# Mutating a minibinder against a DUF427 domain-containing protein

A tryptophan in a loop was the most distinctive residue of this site on the target, a DUF427 domain-containing protein. A proline and a cysteine preceded it, with a glutamate and a proline–alanine pair nearby. All structures and binding effects described here were computed, not measured in a laboratory.

Target sequence: MAKAMWNGQTVAESESFETVEGNIYFPEESVKREFLRPSSTSSSCPWKGQARYFTLLVDGQENPDAAWYYPDPKPAARSVKHHIAFWRGVEVSK

Starting binder, 70 residues: SEEQRQLVRETIPYWRRQGARAGLAGDPRVEAVGADVRREAAAATTDEEFYAIFPRAGSQISILVERARQ

Predicted complex (target, then binder):
Amino acid sequence: MAKAMWNGQTVAESESFETVEGNIYFPEESVKREFLRPSSTSSSCPWKGQARYFTLLVDGQENPDAAWYYPDPKPAARSVKHHIAFWRGVEVSK
Amino acid sequence: SEEQRQLVRETIPYWRRQGARAGLAGDPRVEAVGADVRREAAAATTDEEFYAIFPRAGSQISILVERARQ
């Protein structure tokens, strides 16, 4: 069971998840979308593809770009398609 | 394939840049990851074998970067 928590709230929880480079990727349907806000930030990895980001907003507190995903991952990272990962102080356990 | 060769050529400098941002410019452990990737890519006989190289090597880079930040 993987769980992501921030600012006292569970933002994602799933029995099913992917692990890539030590990061837990949650199925997108397991993430509480009410805590996600759009971000214009993107980044690029040659073997994963282009990453997009969300800002977490939980109980009035923002964590900019604290979630990321790959909408169109390259072949070496196909397993993370439709998954969301967290960083920047989000507590992730499995 | 040409796409696969290009991927190796692009990813090794990418990992060097990730290392440099963490204070590991020229670090022999980062260079060793790149050398291993070149060797493994040359030896790979299936697409599955080839693509598995990248998350494995990426994990090694991530560990080095994480430890350098501490």
């Amino acid at each position: 069971m993987a769980k992501a928590m921030w600012n006292g709230q569970t933002v994602a929880e799933s029995e099913s998840f992917e692990t890539v480079e030590g990061n837990i990727y949650f199925p997108e349907e397991s993430v509480k979308r009410e805590f996600l806000r759009p971000s214009s930030t993107s980044s690029s990895c040659p073997w994963k593809g282009q990453a997009r980001y969300f800002t977490l907003l939980v109980d009035g507190q923002e964590n900019p770009d604290a979630a990321w995903y790959y909408p169109d991952p390259k072949p070496a990272a196909r397993s993370v398609k439709h998954h969301i990962a967290f960083w920047r102080g989000v507590e992730v356990s499995k | 394939s040409e796409e696969q060769r290009q991927l190796v050529r692009e990813t090794i400098p990418y990992w060097r840049r990730q290392g440099a941002r963490a204070g590991l410019a020229g670090d022999p452990r980062v260079e060793a990851v790149g050398a291993d990737v070149r060797r493994e890519a040359a030896a790979a006989t299936t697409d599955e074998e080839f693509y598995a190289i990248f998350p494995r090597a990426g994990s090694q880079i991530s560990i080095l970067v994480e430890r350098a930040r501490q």

From the binder's first helix, L7 lay against target P46 and W47, and Y14 against target C45 and P46. From its third, Y51 covered target P75 and A76, F54 met target W47 and A76, and P55 also touched that tryptophan. Every mutation was made in the binder, and each mutant was compared with the best so far, the working design.

## Y51K

Put simply, Y51K was predicted to make the binder stick much less tightly. The lysine still reached target P75 and A76, but brought a positive charge close to target R78. Repulsion and the loss of a broad aromatic face probably both hurt, and the tyrosine stayed.

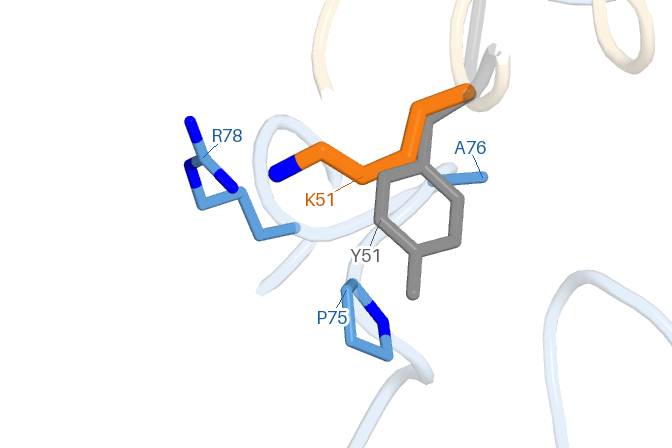
Y51K beside target P75, A76 and R78, with the old side chain gray, the new one orange and target residues blue. These views use one predicted model apiece and draw its polar contacts as dashes; the text counts only contacts that most of the models share.

## P55Y+S62N

For P55Y+S62N against the working design, the predicted advantage lay heavily with the working design. Binder P55 had rested on target W47, while S62 grazed target E21. The mutant could not be placed reliably. A tyrosine may have been too bulky for the proline's space, though the mutations were not separated.

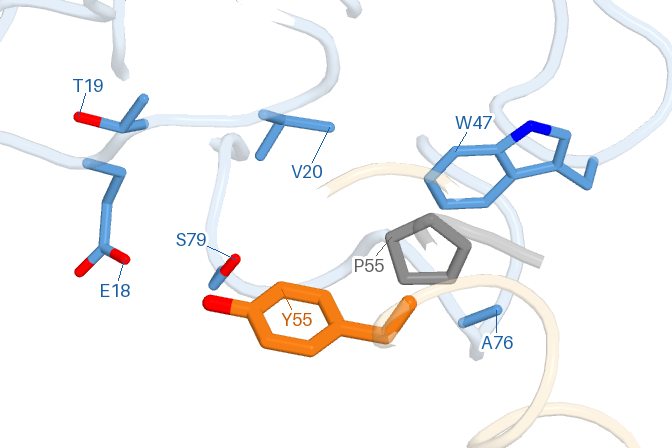
P55Y with target E18, T19, V20, W47, A76 and S79.

## P55Y+G58N

Set against the working design, P55Y+G58N was far inferior in predicted binding. Binder G58 had just skimmed target E21 and W47, so both mutations added bulk near the tryptophan. Crowding was plausible, but there was no trustworthy complex in which to check it.

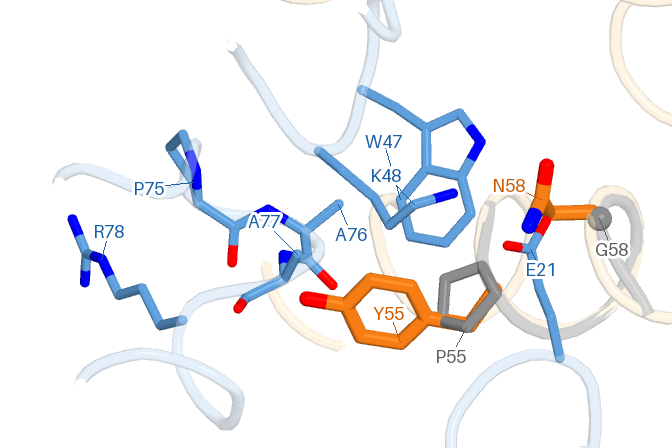
P55Y+G58N laid onto the earlier design's pose, with target E21, W47, K48, P75, A76, A77 and R78.

## F54V

With F54V, modelled recognition of the target was much poorer, and no convincing binding position emerged. The phenylalanine had bridged target W47 and A76. Valine is hydrophobic too, but short and branched, so this single mutation suggested that the ring's reach and shape mattered.

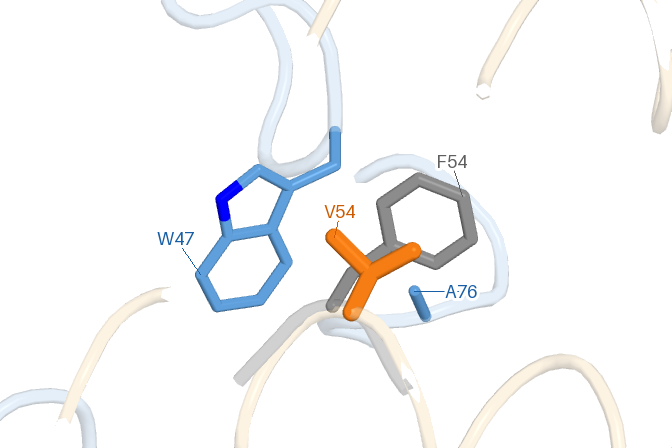
F54V beside target W47 and A76.

## T11M+Y51L+P55Y

Predicted binding after T11M+Y51L+P55Y was far weaker. Binder T11 had brushed target P46 and W47, Y51 had covered target P75 and A76, and P55 had met the tryptophan. With both contacting helices altered and the mutant's placement uncertain, no one mutation could be blamed.

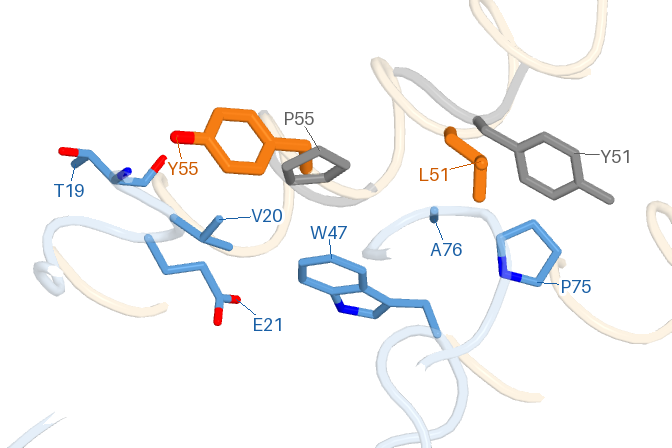
P55Y and Y51L laid onto the earlier design's pose, with target T19, V20, E21, W47, P75 and A76.

## F54L+S62T

The F54L+S62T pair badly underperformed the working design in the prediction, and gave no dependable complex. Leucine removed the binder's ring from target W47 and A76, while threonine added a methyl group near target E21. The result echoed F54V, although the threonine could have contributed.

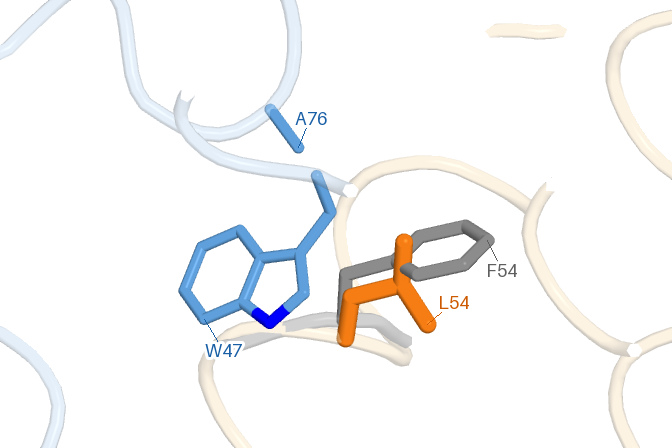
F54L beside target W47 and A76.

## G34V

In short, G34V was predicted to tighten binding, and this mutant became the working design. Position 34 lay in the binder's second helix, where neither residue made lasting contact with the target. Elsewhere, binder T11 settled against target P46. Replacing a flexible glycine may have steadied the helical bundle and so helped the interface indirectly.

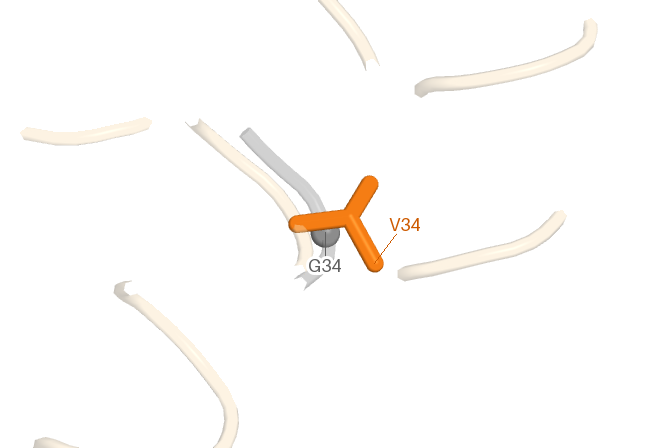
G34V, with no target residue close enough to be drawn.

## P55H+G58K

Between P55H+G58K and the working design, the computed advantage went to the working design by a wide margin. A lysine at binder position 58 might in principle pair with target E21, which the glycine had only grazed, but no reliable arrangement emerged. Its length, or histidine displacing the proline from target W47, may have spoiled the fit.

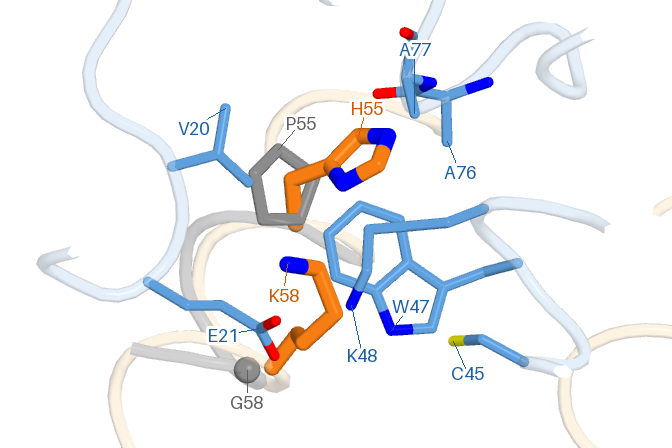
P55H+G58K laid onto the earlier design's pose, with target V20, E21, C45, W47, K48, A76 and A77.

## G58S

Compared with the working design, G58S proved inferior in modelled binding and was not kept. Unlike the glycine, the serine hydrogen-bonded to target E21 and nestled against both E21 and W47. However, binder W15 lost its packing against target W47, which may have cost more than the new contacts returned.

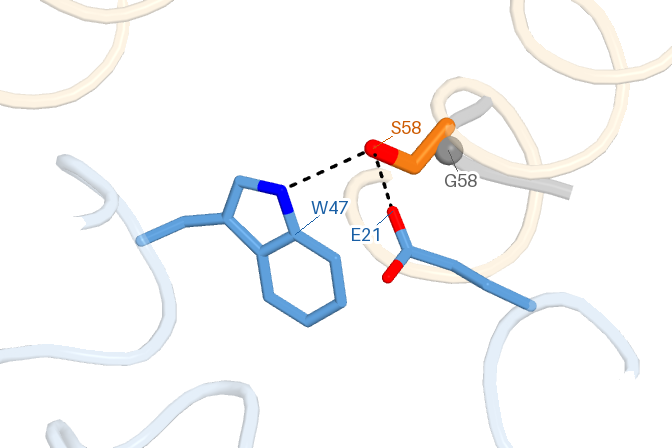
G58S beside target E21 and W47.

## E48D

With E48D, predicted recognition was about equal to that of the working design, which stayed unchanged. The binder's glutamate had no persistent partner on the target, and the aspartate only brushed target R78. The charges were complementary, but so glancing an encounter apparently added little.

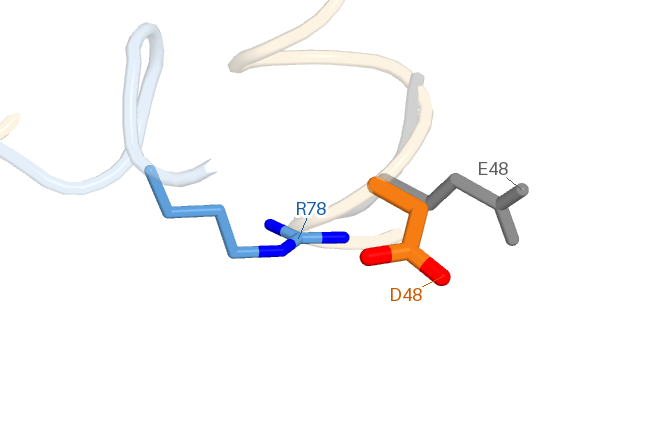
E48D beside target R78.

## R38E+G58S+S62V

Binding after R38E+G58S+S62V was predicted to be stronger, and all three mutations entered the working design. Binder S58 again hydrogen-bonded to target E21 and lay against E21 and W47, and binder W15 again lost its packing. V62 now pressed against target E21, which S62 had only skimmed; a glutamate's methylene groups can accommodate such a nonpolar neighbour. Position 38, in the second helix, stayed out of the interface.

Since G58S alone had lost on the same background, the difference came from R38E, S62V or both. Valine offered the more visible explanation, but was not isolated.

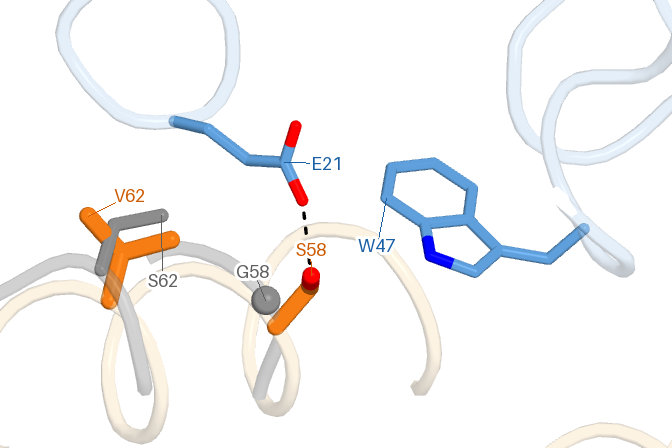
G58S and S62V beside target E21 and W47.

## T11N+Y51S+P55Y

The T11N+Y51S+P55Y set fell far short of the working design in computed binding, with no credible docking. It replaced the binder's threonine on target P46 and tyrosine on target P75 and A76 with polar residues offering less packing surface, and enlarged the residue beside target W47. Any of these could have hurt.

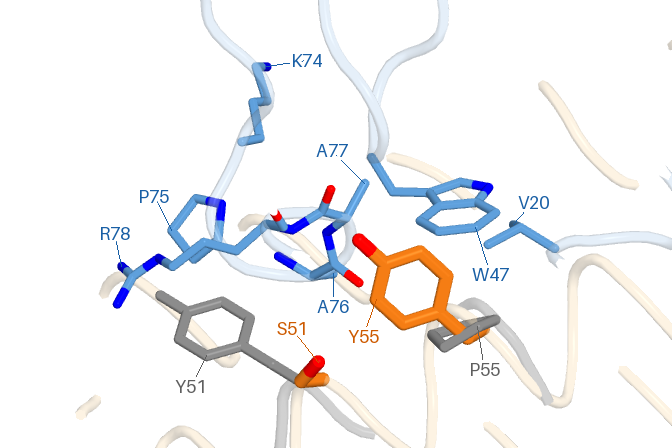
P55Y and Y51S laid onto the earlier design's pose, with target V20, W47, K74, P75, A76, A77 and R78.

## W15R+S59Q

Simply put, W15R+S59Q was expected to loosen binding greatly. Binder W15 had by now only a light touch on target W47, as had S59 on target E21, yet the mutant found no well-defined position. Those faint contacts hardly explained the loss; perhaps W15 also supported the binder's own fold.

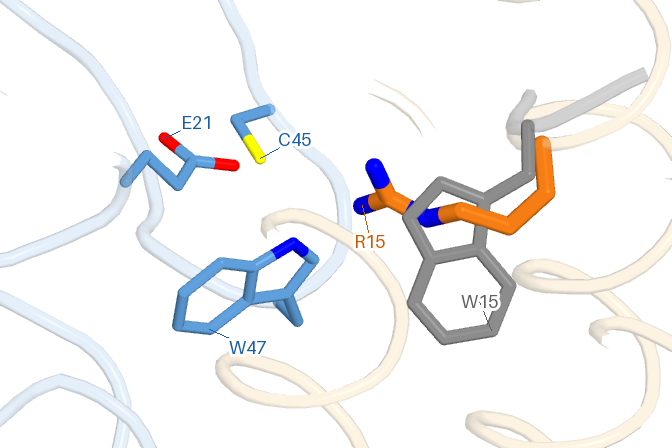
W15R laid onto the earlier design's pose, with target E21, C45 and W47.

## L7F+Y51D+S58E

Weighing L7F+Y51D+S58E against the working design, the prediction strongly favored the working design. The mutations enlarged the binder's leucine on target W47, removed its ring from target P75 and A76, and put a carboxylate where serine had hydrogen-bonded to target E21. Repulsion from that glutamate was one possible cause, but the complex was too uncertain to tell.

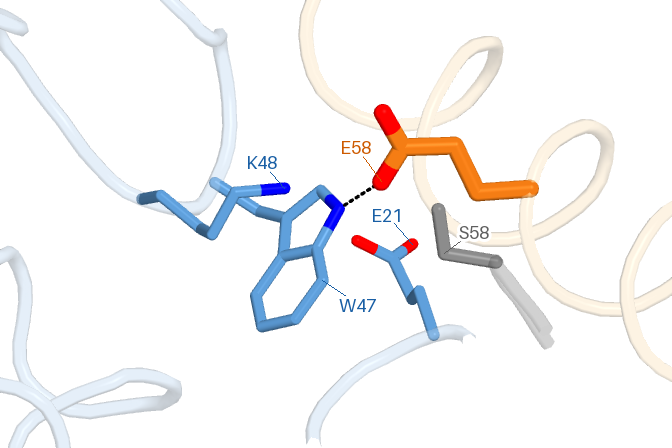
S58E beside target E21, W47 and K48.

## S58R

Beside the working design, S58R was greatly inferior in predicted binding and could not be docked with confidence. Arginine's charge complemented target E21, but the serine had sat snugly against both that residue and target W47. The likeliest reading was a lack of room, consistent with the losses of mutants carrying asparagine, lysine or glutamate here.

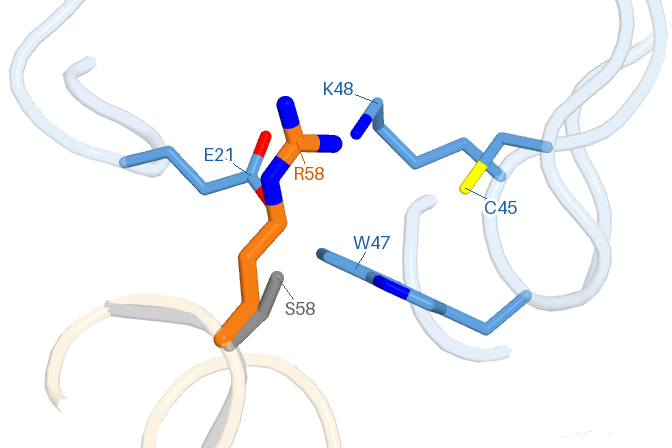
S58R laid onto the earlier design's pose, with target E21, C45, W47 and K48.

## E10Y+Y14F+Y51I

In E10Y+Y14F+Y51I, computed recognition was much poorer than in the working design. Locally, little changed: binder Y10 grazed target P46 as the glutamate had, F14 still met target C45 and P46, and I51 still met target P75 and A76. Elsewhere, though, binder L7 lost its hold on target W47, and V62 on target E21. The new side chains may have shifted how the helices sat.

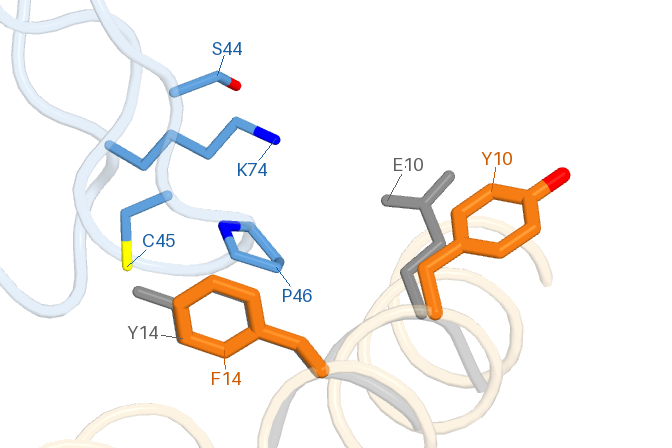
Y14F and E10Y with target S44, C45, P46 and K74.

## E10A+F54Y+S59N

Modelled binding after E10A+F54Y+S59N was much weaker. Binder Y54 kept the contacts with target W47 and A76, N59 still brushed target E21, and A10 gave up a slight touch on target P46. Meanwhile, binder L7 came away from target W47, and Y14 from target C45. An extra hydroxyl at position 54 may have fitted poorly in nonpolar surroundings, but it was never tested alone.

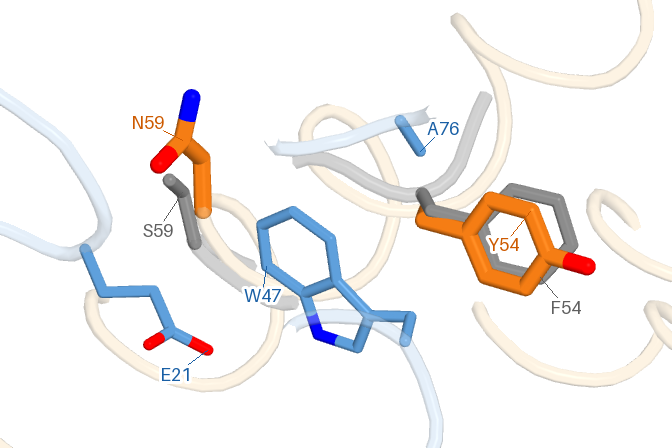
F54Y and S59N beside target E21, W47 and A76.

## L7M+F54M+P55I

The L7M+F54M+P55I set ranked far below the working design in predicted binding. All three new residues still met target W47, and binder S58 even gained a hydrogen bond to it. But M54 no longer reached target A76, and binder T11 lost its packing on target P46. Surrounding the tryptophan with hydrophobic residues was apparently not enough.

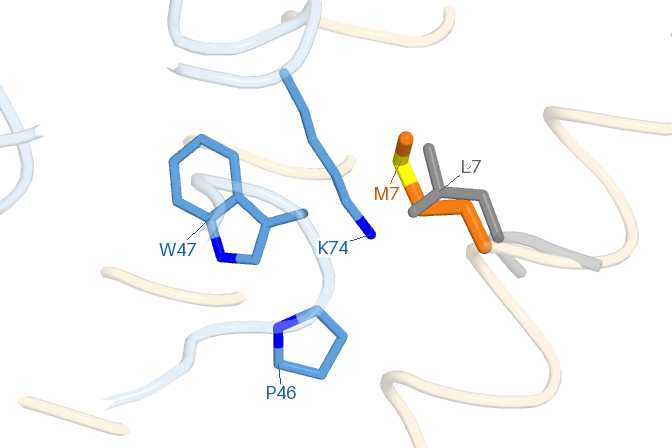
L7M beside target P46, W47 and K74.

## Q4K+S59T

Put simply, Q4K+S59T was predicted to make the binder stick more tightly, and both mutations were kept. Binder position 4 had no stable target contact before or after, and T59 only grazed target E21, as the serine had. The contacts did not explain the gain, and neither mutation could be credited alone.

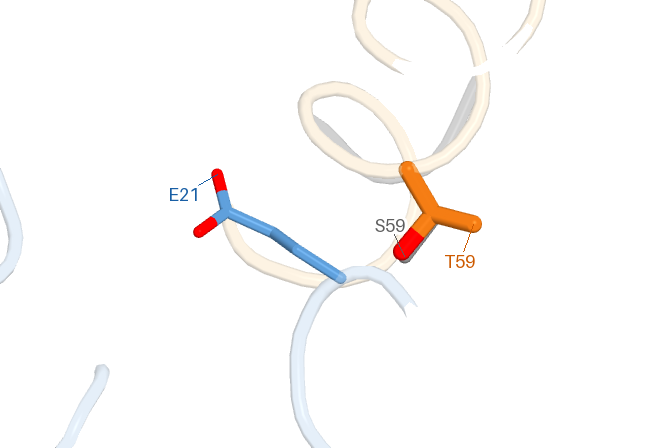
S59T beside target E21.

## The resulting design

The best design overall carried Q4K+G34V+R38E+G58S+S59T+S62V. It was predicted to bind far better than the starting binder, with a confidently modelled interface.

Final binder: SEEKRQLVRETIPYWRRQGARAGLAGDPRVEAVVADVEREAAAATTDEEFYAIFPRASTQIVILVERARQ

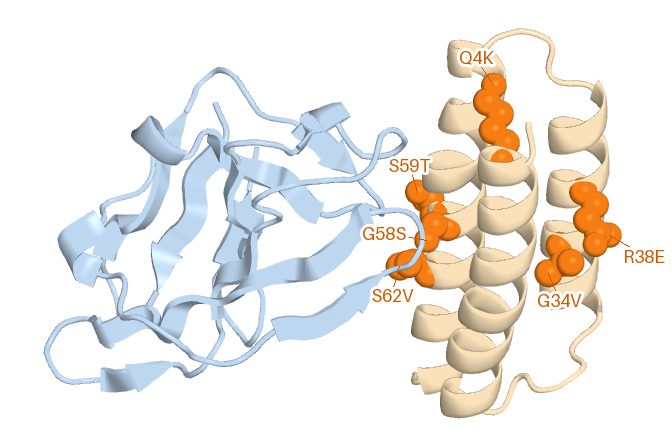
The whole final complex, with the target pale blue, the binder pale orange and side chains that differ from the start as orange spheres.

## What this target wants from a binder

The predictions favored a closely fitted, largely nonpolar surface around target W47. On the binder's first helix, that meant L7 against the tryptophan, T11 against it and target P46, and Y14 across target C45 and P46. On the third, it meant aromatic Y51 over target P75 and A76, aromatic F54 bridging target W47 and A76, and compact P55 beside the tryptophan. Single mutations supported the two rings; the other choices rested on contacts and combined mutations.

At target E21, the predictions favored a small hydrogen-bond donor at binder position 58 with a small hydrophobic residue at 62. Serine and valine gained in the company of R38E, whereas serine alone lost. Away from the interface, valine was preferred to glycine at binder position 34.

The predictions argued against positive charge at binder position 51, near target R78, against giving up the phenylalanine at 54, and against long side chains at 58, whatever their charge. Every mutant that replaced binder P55 also lost, although always with other mutations present.